# Tuning a nanobody against a dihydrodipicolinate synthase family protein

The target is a dihydrodipicolinate synthase family protein from Chloroflexota.

Target sequence: MVIQDVEFAQVPPAMVAELASECAEIVACKMETPPTAPRIAATFDAVQGNIEVLGGGGATFLMEELGRGSTGTMPFSSTPVEFAQVFKLYRSGETDAAVEHFNERIAPLCHLVSQSPAIAVEFHKQILVKRDLIASSSVRQPAAQIDSHTQRDIDKLLERVIV

Starting nanobody, numbered sequentially along the chain: QVQLQESGGGLVQAGGSLRLSCKASGITFRLVDLTWYRQAPGKERELVALIYNERNKATVDSVKGRFTISRDNVQNTVYLEMNNLKPEDTAVYYCNAENYYRGLEYWGQGTQVTVSS

This is the structural model for those sequences.
């Protein structure tokens, strides 16, 4: 079981620690109430290594969260390689290189992805098309309208970061 | 049948150069993340360099400026160009290929690099 803390249904760090001590089936928590980095630090201190502490927020603050005891985040399904490379660098003690790699390869994607679920889905689909993992013709009807400015931003990120 | 075959190791004097190659067969090479590791006797295996493409690559600090990782998707080969070699670079070098989209991982047999003073 994973405890999930979100802004509209918060589970404070002390409550996380209490629930984890009372229920052996709880193995992790995901701390998503902003600001997530202080929340993760408080939860890491409270649980005393009893369970794993994960970050959220679409990977935007991954490096800050790792520095405060987070063990990871859920990667974008379209860019698992970039996340894996950051984690490899971080775990090898190459902290500065990991931060630099995150800022170059992941952070630019987070800005666009955070704008709306519709933009995020479309962008992740276009990444998979660029990597030849799905066919470009799989989109018969737009699930959401993406305006021309947003599509130009997507195209720039695909060229600069993905290709 | 998936195979990763390292080559290009050997004995070299300090300050010298070697170029390691790892040729892959039986995989979708364009989709794999490629990593060089090394392991000296009595030590844990350590990361040296990684590459997905020319924009998604890195080397560890201890070899930065001396080692360059590259890949050739036509020849299905990853390279490690090692310059200004030092005795502390002596190790078995392993190539690793990982397809994170399919959850598949492969290792080569390793190639010995020995740097004499």
């Amino acid at each position: 079981m994973v405890i999930q803390d979100v802004e509209f249904a918060q589970v404070p760090p002390a409550m996380v620690a209490e629930l984890a001590s009372e229920c052996a089936e709880i193995v992790a928590c995901k701390m998503e109430t902003p600001p997530t980095a202080p929340r993760i630090a408080a939860t890491f201190d409270a649980v005393q290594g009893n369970i794993e502490v994960l970050g959220g927020g679409g990977a935007t603050f991954l490096m800050e969260e790792l520095g405060r005891g987070s063990t990871g985040t859920m990667p974008f399904s379209s860019t698992p390689v970039e996340f894996a490379q950051v984690f490899k660098l971080y775990r090898s003690g190459e902290t500065d290189a990991a931060v630099e790699h995150f800022n170059e390869r992941i952070a630019p994607l987070c800005h666009l992805v955070s704008q709306s679920p519709a933009i995020a889905v479309e962008f992740h689909k276009q990444i998979l098309v660029k990597r030849d993992l799905i066919a470009s013709s799989s989109v018969r009807q737009p699930a959401a309208q993406i305006d021309s400015h947003t599509q130009r931003d997507i195209d720039k990120l695909l060229e600069r970061v993905i290709v | 049948q998936v195979q990763l075959q390292e080559s290009g190791g050997g004995l070299v004097q300090a300050g010298g150069s070697l170029r390691l190659s790892c040729k892959a067969s039986g995989i979708t090479f364009r989709l794999v993340d490629l990593t060089w590791y090394r392991q000296a006797p009595g030590k844990e295996r350590e990361l040296v360099a990684l590459i997905y493409n020319e924009r998604n690559k890195a080397t560890v600090d201890s070899v930065k400026g001396r080692f360059t990782i590259s890949r050739d998707n036509v020849q299905n080969t990853v390279y490690l160009e090692m310059n200004n070699l030092k005795p502390e670079d002596t190790a078995v070098y392993y190539c690793n290929a990982e397809n994170y989209y399919r959850g598949l991982e492969y290792w080569g047999q390793g190639t010995q690099v020995t740097v004499s003073s």

All structures and binding changes here are computed predictions, not observations.

## Mutant 1

The binder's Leu50, in CDR2, rests against target Gln85 and Lys88. Leu50 to Tyr likely makes a far poorer binder than the starting design, which remains our template. No reliable pose emerges, so we can only infer that the ring is too bulky here.

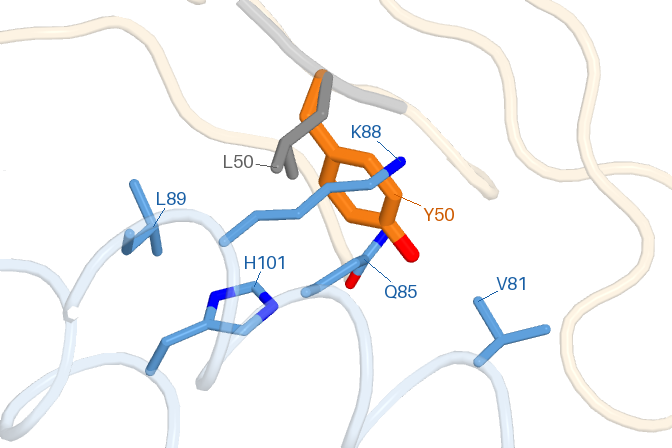
Leu50 to Tyr, overlaid on the earlier pose near Gln85, Lys88 and Leu89, with the old side chain gray, the new one orange and target residues blue. Dashes in these pictures mark polar contacts in a single prediction; the description keeps to bonds found in a majority of the models.

## Mutant 2

Three binder mutations come together: Asp33 to Leu, Ala58 to Val and Tyr100 to Pro. Asp33 in CDR1 hydrogen-bonds to target Gln85 and forms a salt bridge with Lys88, Ala58 touches Leu89, and Tyr100 in CDR3 covers Pro80, Val81 and Ala84 while bonding to Lys88. With all three adopted, the target should be held more tightly, and this becomes the template.

Leu33 lies across Ala84, Gln85 and Lys88, Val58 additionally reaches His101, and Pro100 sits on Pro80 and Val81. Nonpolar packing on this helix seems to outweigh the lost polar bonds, though no single mutation can take the credit.

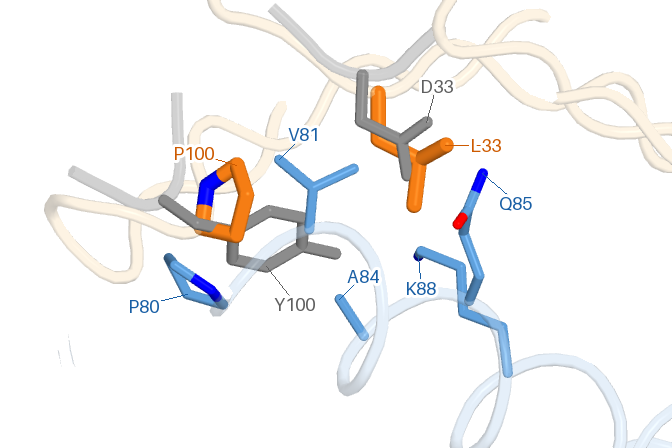
Asp33 to Leu and Tyr100 to Pro, beside target Pro80, Val81, Ala84, Gln85 and Lys88.

## Mutant 3

Next are Leu33 to Val, Glu98 to Asp and Pro100 to Tyr. The binder's Leu33 and Pro100 make the packing just described, while Glu98 pairs with target Lys88. As modeled, the set impairs binding, so the template stands.

Asp98 keeps the salt bridge, but Val33 touches only Val81 and Gln85, and Tyr100 exchanges Val81 for Ala84. Valine's shorter reach may be part of the cost.

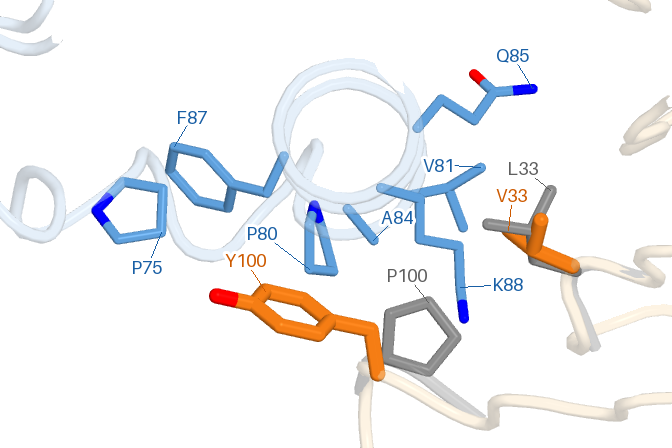
Leu33 to Val and Pro100 to Tyr, near target Pro80, Val81, Ala84 and Gln85.

## Mutant 4

Leu50 to Glu replaces a binder side chain now nestled against target Gln85 and Leu89. It underperforms the template in the prediction and is dropped. Glu50 keeps only Gln85, probably because a carboxylate is a poor partner for Leu89.

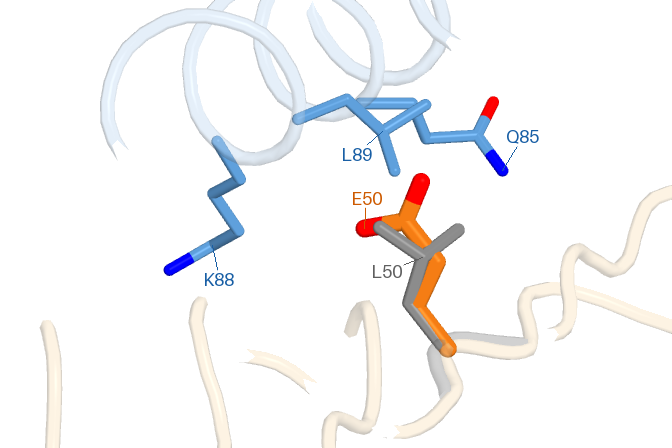
Leu50 to Glu, with target Gln85, Lys88 and Leu89.

## Mutant 5

Thr35 to Val and Glu98 to Leu both concern target Lys88, which the binder's Thr35 grazes and Glu98 engages by charge. The predicted result is about a tie, and we keep the template.

Both new side chains lean on the lysine, and binder Tyr37 gains a hydrogen bond to it. These contacts may compensate for the missing salt bridge.

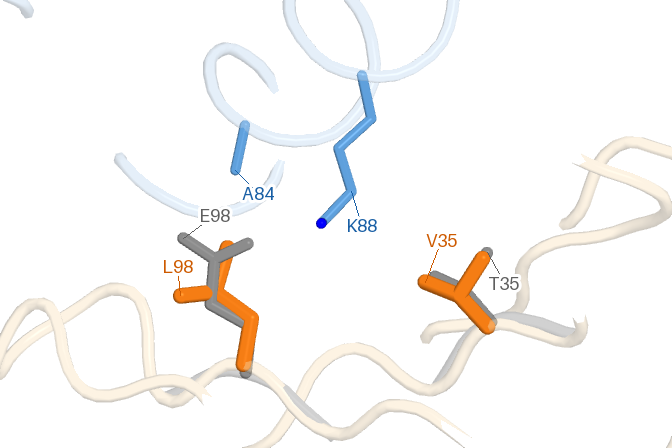
Thr35 to Val and Glu98 to Leu, by target Ala84 and Lys88.

## Mutant 6

Leu31 to Asn alters the binder's contact with target Leu133, and Glu98 to Asp shortens the partner of Lys88. According to the prediction, the pair holds the target better, giving a new template.

Asn31 hydrogen-bonds to the backbone of Arg131, and Asp98 retains the salt bridge. Binder Tyr52, Pro100 and Tyr101 also gain contacts. The backbone bond is a plausible contributor, but neither mutation is tested alone.

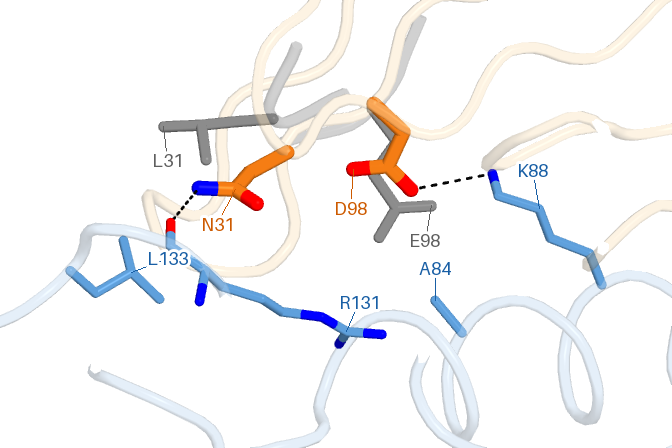
Leu31 to Asn and Glu98 to Asp, with target Lys88, Arg131 and Leu133.

## Mutant 7

The binder's Arg30 pairs with target Asp132 and bonds to the Lys130 backbone, while Pro100 covers Pro80, Val81 and Ala84. Arg30 to Lys with Pro100 to Asp likely gives a poorer binder, and is not kept.

Lys30 preserves the salt bridge but loses the backbone bond, and Asp100 touches only Pro80. A charge presumably suits that nonpolar patch badly.

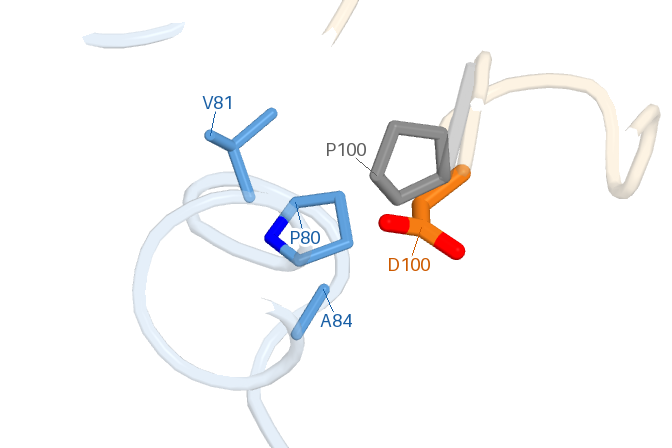
Pro100 to Asp, facing target Pro80, Val81 and Ala84.

## Mutant 8

The binder's Tyr101 lies among target Ser78, Pro80, Val81, Arg131 and Leu133, hydrogen-bonding to Arg131 and the Ser78 backbone. With Tyr101 to Leu, we expect a weaker hold, so tyrosine stays.

Leu101 reaches only Pro80 and Leu133 and makes neither bond. Hydrophobicity alone appears insufficient here.

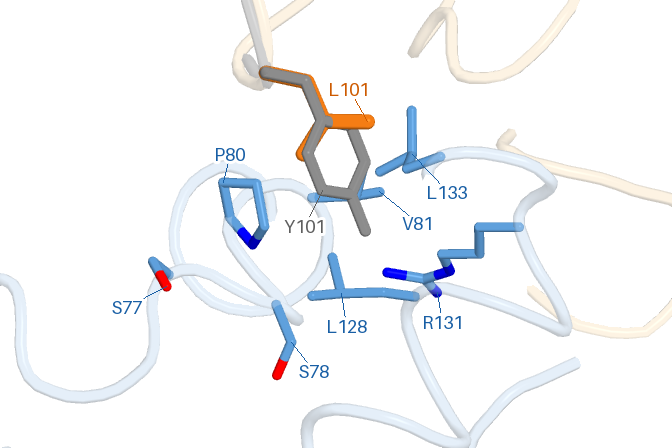
Tyr101 to Leu, among target Ser78, Pro80, Val81, Arg131 and Leu133.

## Mutant 9

This mutant combines Asn56 to Asp, Pro100 to Thr and Tyr101 to His. Binder Asn56 bonds to target Gln85 and rests on Arg105, while the other two flank Pro80. The modeled combination impairs binding and is set aside.

Asp56 trades the Gln85 bond for a salt bridge with Arg105, and Thr100 keeps proline's packing partners. His101 in the binder loses Val81, Arg131 and both hydrogen bonds, which may be the main cost.

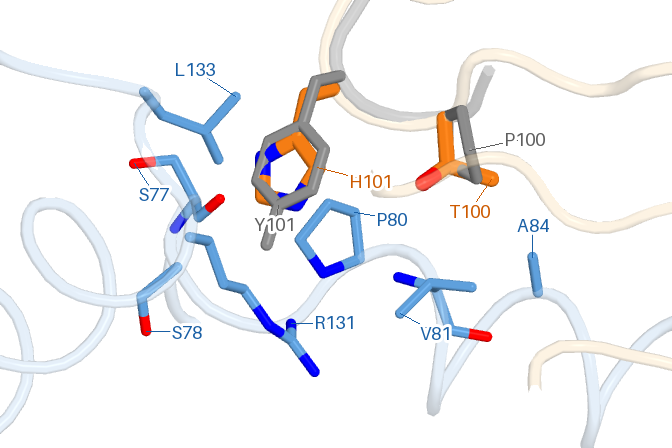
Pro100 to Thr and Tyr101 to His, near target Ser78, Pro80, Val81 and Leu133.

## Mutant 10

Tyr52 to Asp removes a binder ring that touches target Val81 and both packs against and bonds to Arg131. Its predicted binding falls short of the template, which we retain.

Asp52 finds a salt bridge with Arg105, but gives up the ring's packing and sits near Glu82, where repulsion is likely.

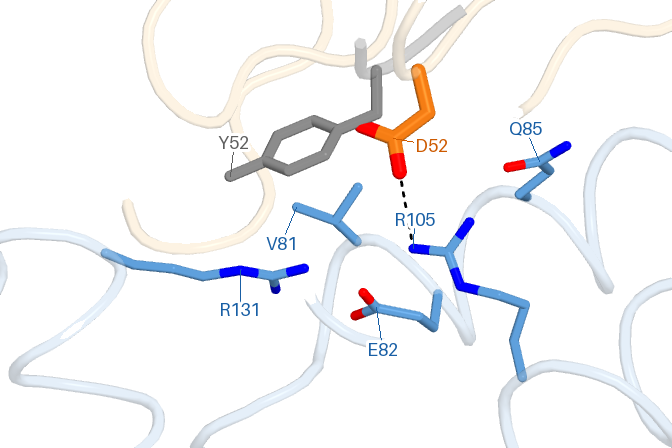
Tyr52 to Asp, with target Val81, Glu82, Arg105 and Arg131.

## Mutant 11

Asn56 to Lys lengthens the binder residue that meets target Gln85 and Arg105. The computed advantage goes to the template by a wide margin.

Lys56 pairs with Glu82 and bonds to the backbone of Val161 and Ile162, but loses Gln85. Its positive charge also lands near Arg105 and Arg131, which probably outweighs those gains.

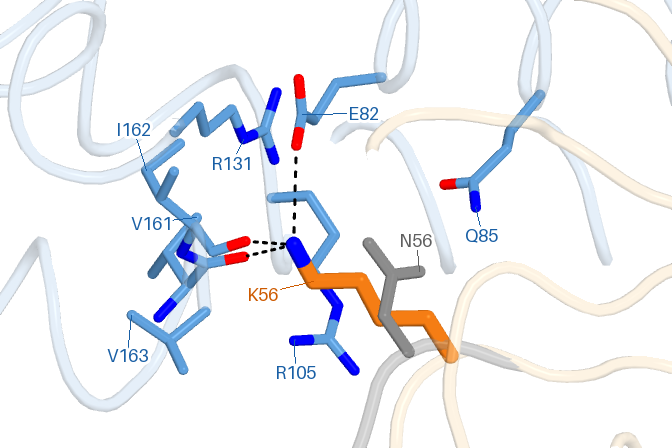
Asn56 to Lys, among target Glu82, Gln85, Arg105 and Arg131.

## Mutant 12

Tyr52 to Glu again replaces the binder's ring against target Val81 and Arg131. The prediction makes it worse at holding the target, so the template is unchanged.

Glu52 keeps Val81, bonds to Gln85 and pairs with both Arg105 and Arg131. Yet it too approaches Glu82, and binder Arg55 loses hydrogen bonds. Salt bridges seem a poor substitute for this ring.

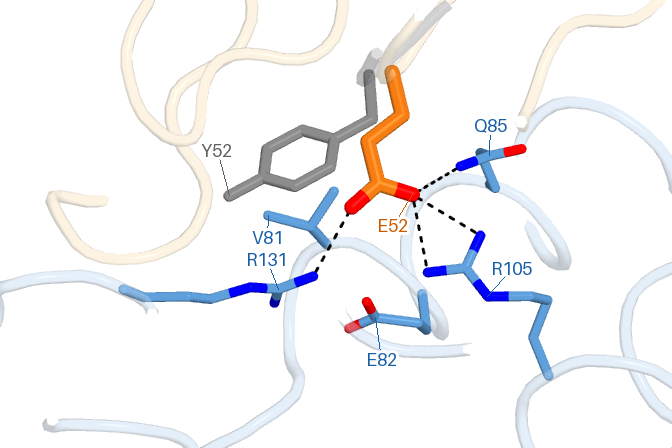
Tyr52 to Glu, beside target Val81, Glu82, Gln85, Arg105 and Arg131.

## Mutant 13

Thr35 to Ser and Tyr101 to Phe trim the binder's slight contact with target Lys88 and its ring between Ser78 and Arg131. This is likely a poorer binder, and we leave it behind.

Ser35 still only brushes Lys88, while Phe101 keeps all of tyrosine's packing partners but neither hydrogen bond. That suggests the hydroxyl matters, although Ser35 could contribute.

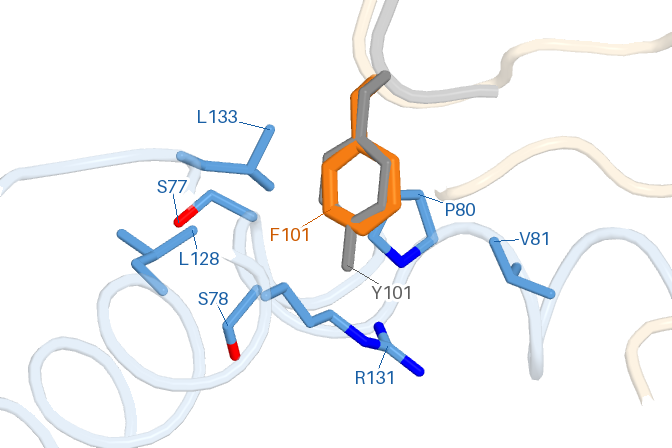
Tyr101 to Phe, with target Ser78, Pro80, Arg131 and Leu133.

## Mutant 14

The binder's Asn53 hydrogen-bonds to the backbone of Val163, the last residue of the target chain. With Asn53 to Thr, the target should be held more tightly, and this becomes the template.

Thr53 packs against Val163, while binder Asn56 takes up a bond to its backbone. The loop seems to gain packing without sacrificing a polar anchor.

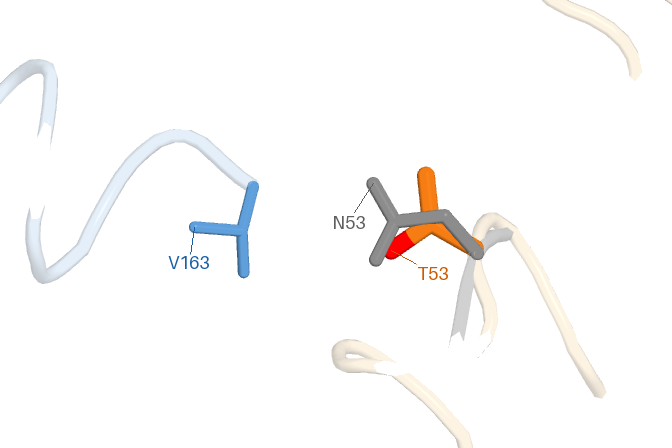
Asn53 to Thr, next to target Val163.

## Mutant 15

Here we have Leu50 to Met, Asn56 to Ile and Pro100 to Ala. Binder Leu50 touches target Gln85 and Leu89, Asn56 bonds to Gln85 and Val163, and Pro100 covers Pro80, Val81 and Ala84. In the model, binding is severely impaired, so the template stays.

Met50 keeps its neighbors and adds Lys88, but Ile56 makes neither hydrogen bond and Ala100 loses Ala84. With Thr53 also leaving Val163, a loosened CDR2 is a reasonable explanation.

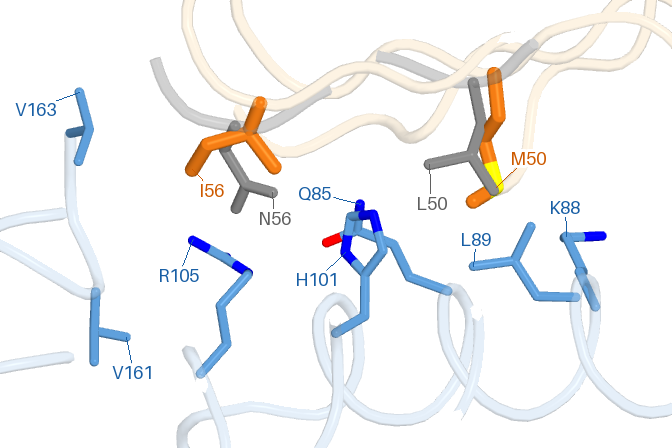
Leu50 to Met and Asn56 to Ile, near target Gln85, Leu89, Arg105 and Val163.

## Mutant 16

The mutations are Asn31 to Asp, Tyr52 to His and Pro100 to Ala. Binder Asn31 bonds to the target's Arg131 backbone, Tyr52 spans Val81, Arg131 and Val163, and Pro100 sits as before. The set is predicted to underperform the template and is discarded.

Asp31 lacks the amide donor and loses the bond, His52 retains only Val81, and Ala100 again misses Ala84. Any of these losses could contribute.

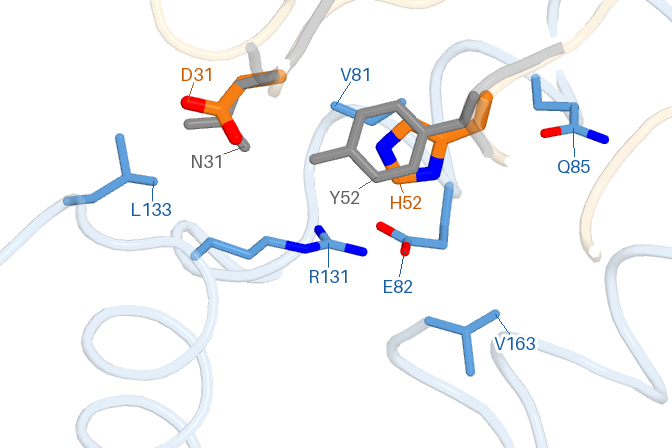
Asn31 to Asp and Tyr52 to His, with target Val81, Arg131 and Val163.

## Mutant 17

Pro100 to Asn and Tyr101 to Ser replace the binder's two rings around target Pro80 and Val81. The predicted advantage lies heavily with the template.

Asn100 makes only a bond to the Pro80 backbone, and Ser101 has no stable contact. Losing this CDR3 packing probably explains the drop.

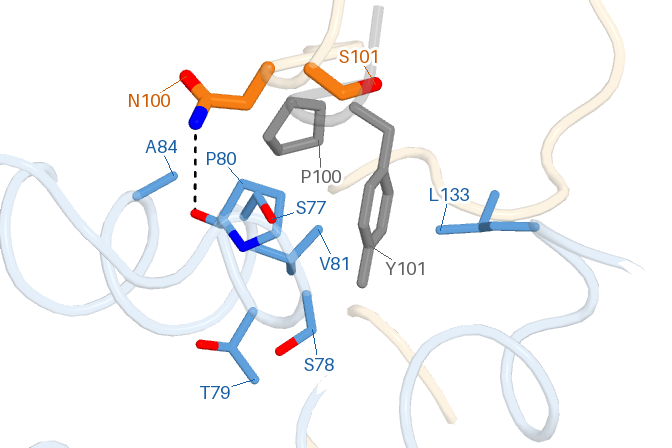
Pro100 to Asn and Tyr101 to Ser, near target Ser78, Pro80, Val81 and Ala84.

## What this target wants

The best design is mutant 14, carrying Leu31 to Asn, Asp33 to Leu, Asn53 to Thr, Ala58 to Val, Glu98 to Asp and Tyr100 to Pro. It is predicted to bind far better than the start, with a confidently modeled interface.

Final sequence: QVQLQESGGGLVQAGGSLRLSCKASGITFRNVLLTWYRQAPGKERELVALIYTERNKVTVDSVKGRFTISRDNVQNTVYLEMNNLKPEDTAVYYCNADNPYRGLEYWGQGTQVTVSS

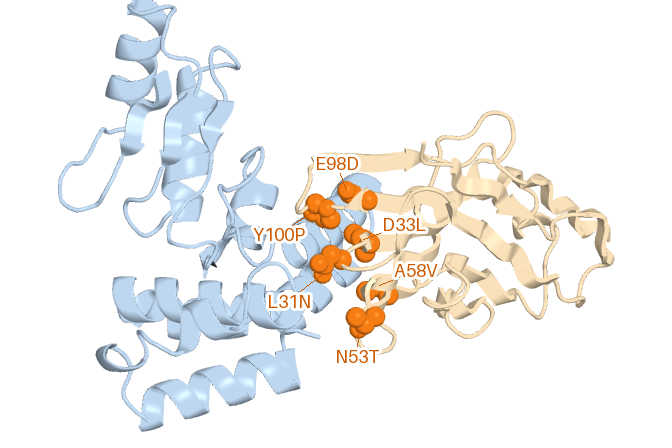
The final complex, with the target pale blue, the binder pale orange and side chains that differ from the start as orange spheres.

The predictions favor compact nonpolar side chains along the target surface from Pro80 to Leu89: the binder's Leu33, Leu50, Val58 and Pro100. Around target Arg131, they favor tyrosines at binder positions 52 and 101, the latter apparently for both ring and hydroxyl, with Asn31 bonding to the backbone. At target Val163, they favor Thr53 for packing and a neutral Asn56 for hydrogen bonds. Binder Asp98 pairs with Lys88, although leucine at 98 is tolerated alongside Val35.

They disfavor tyrosine or glutamate at binder position 50, acids at 52, lysine at 56 and smaller replacements for Tyr101. Above all, they warn against trading packing for a salt bridge where target Glu82, Arg105 and Arg131 cluster, since either charge finds a like charge nearby.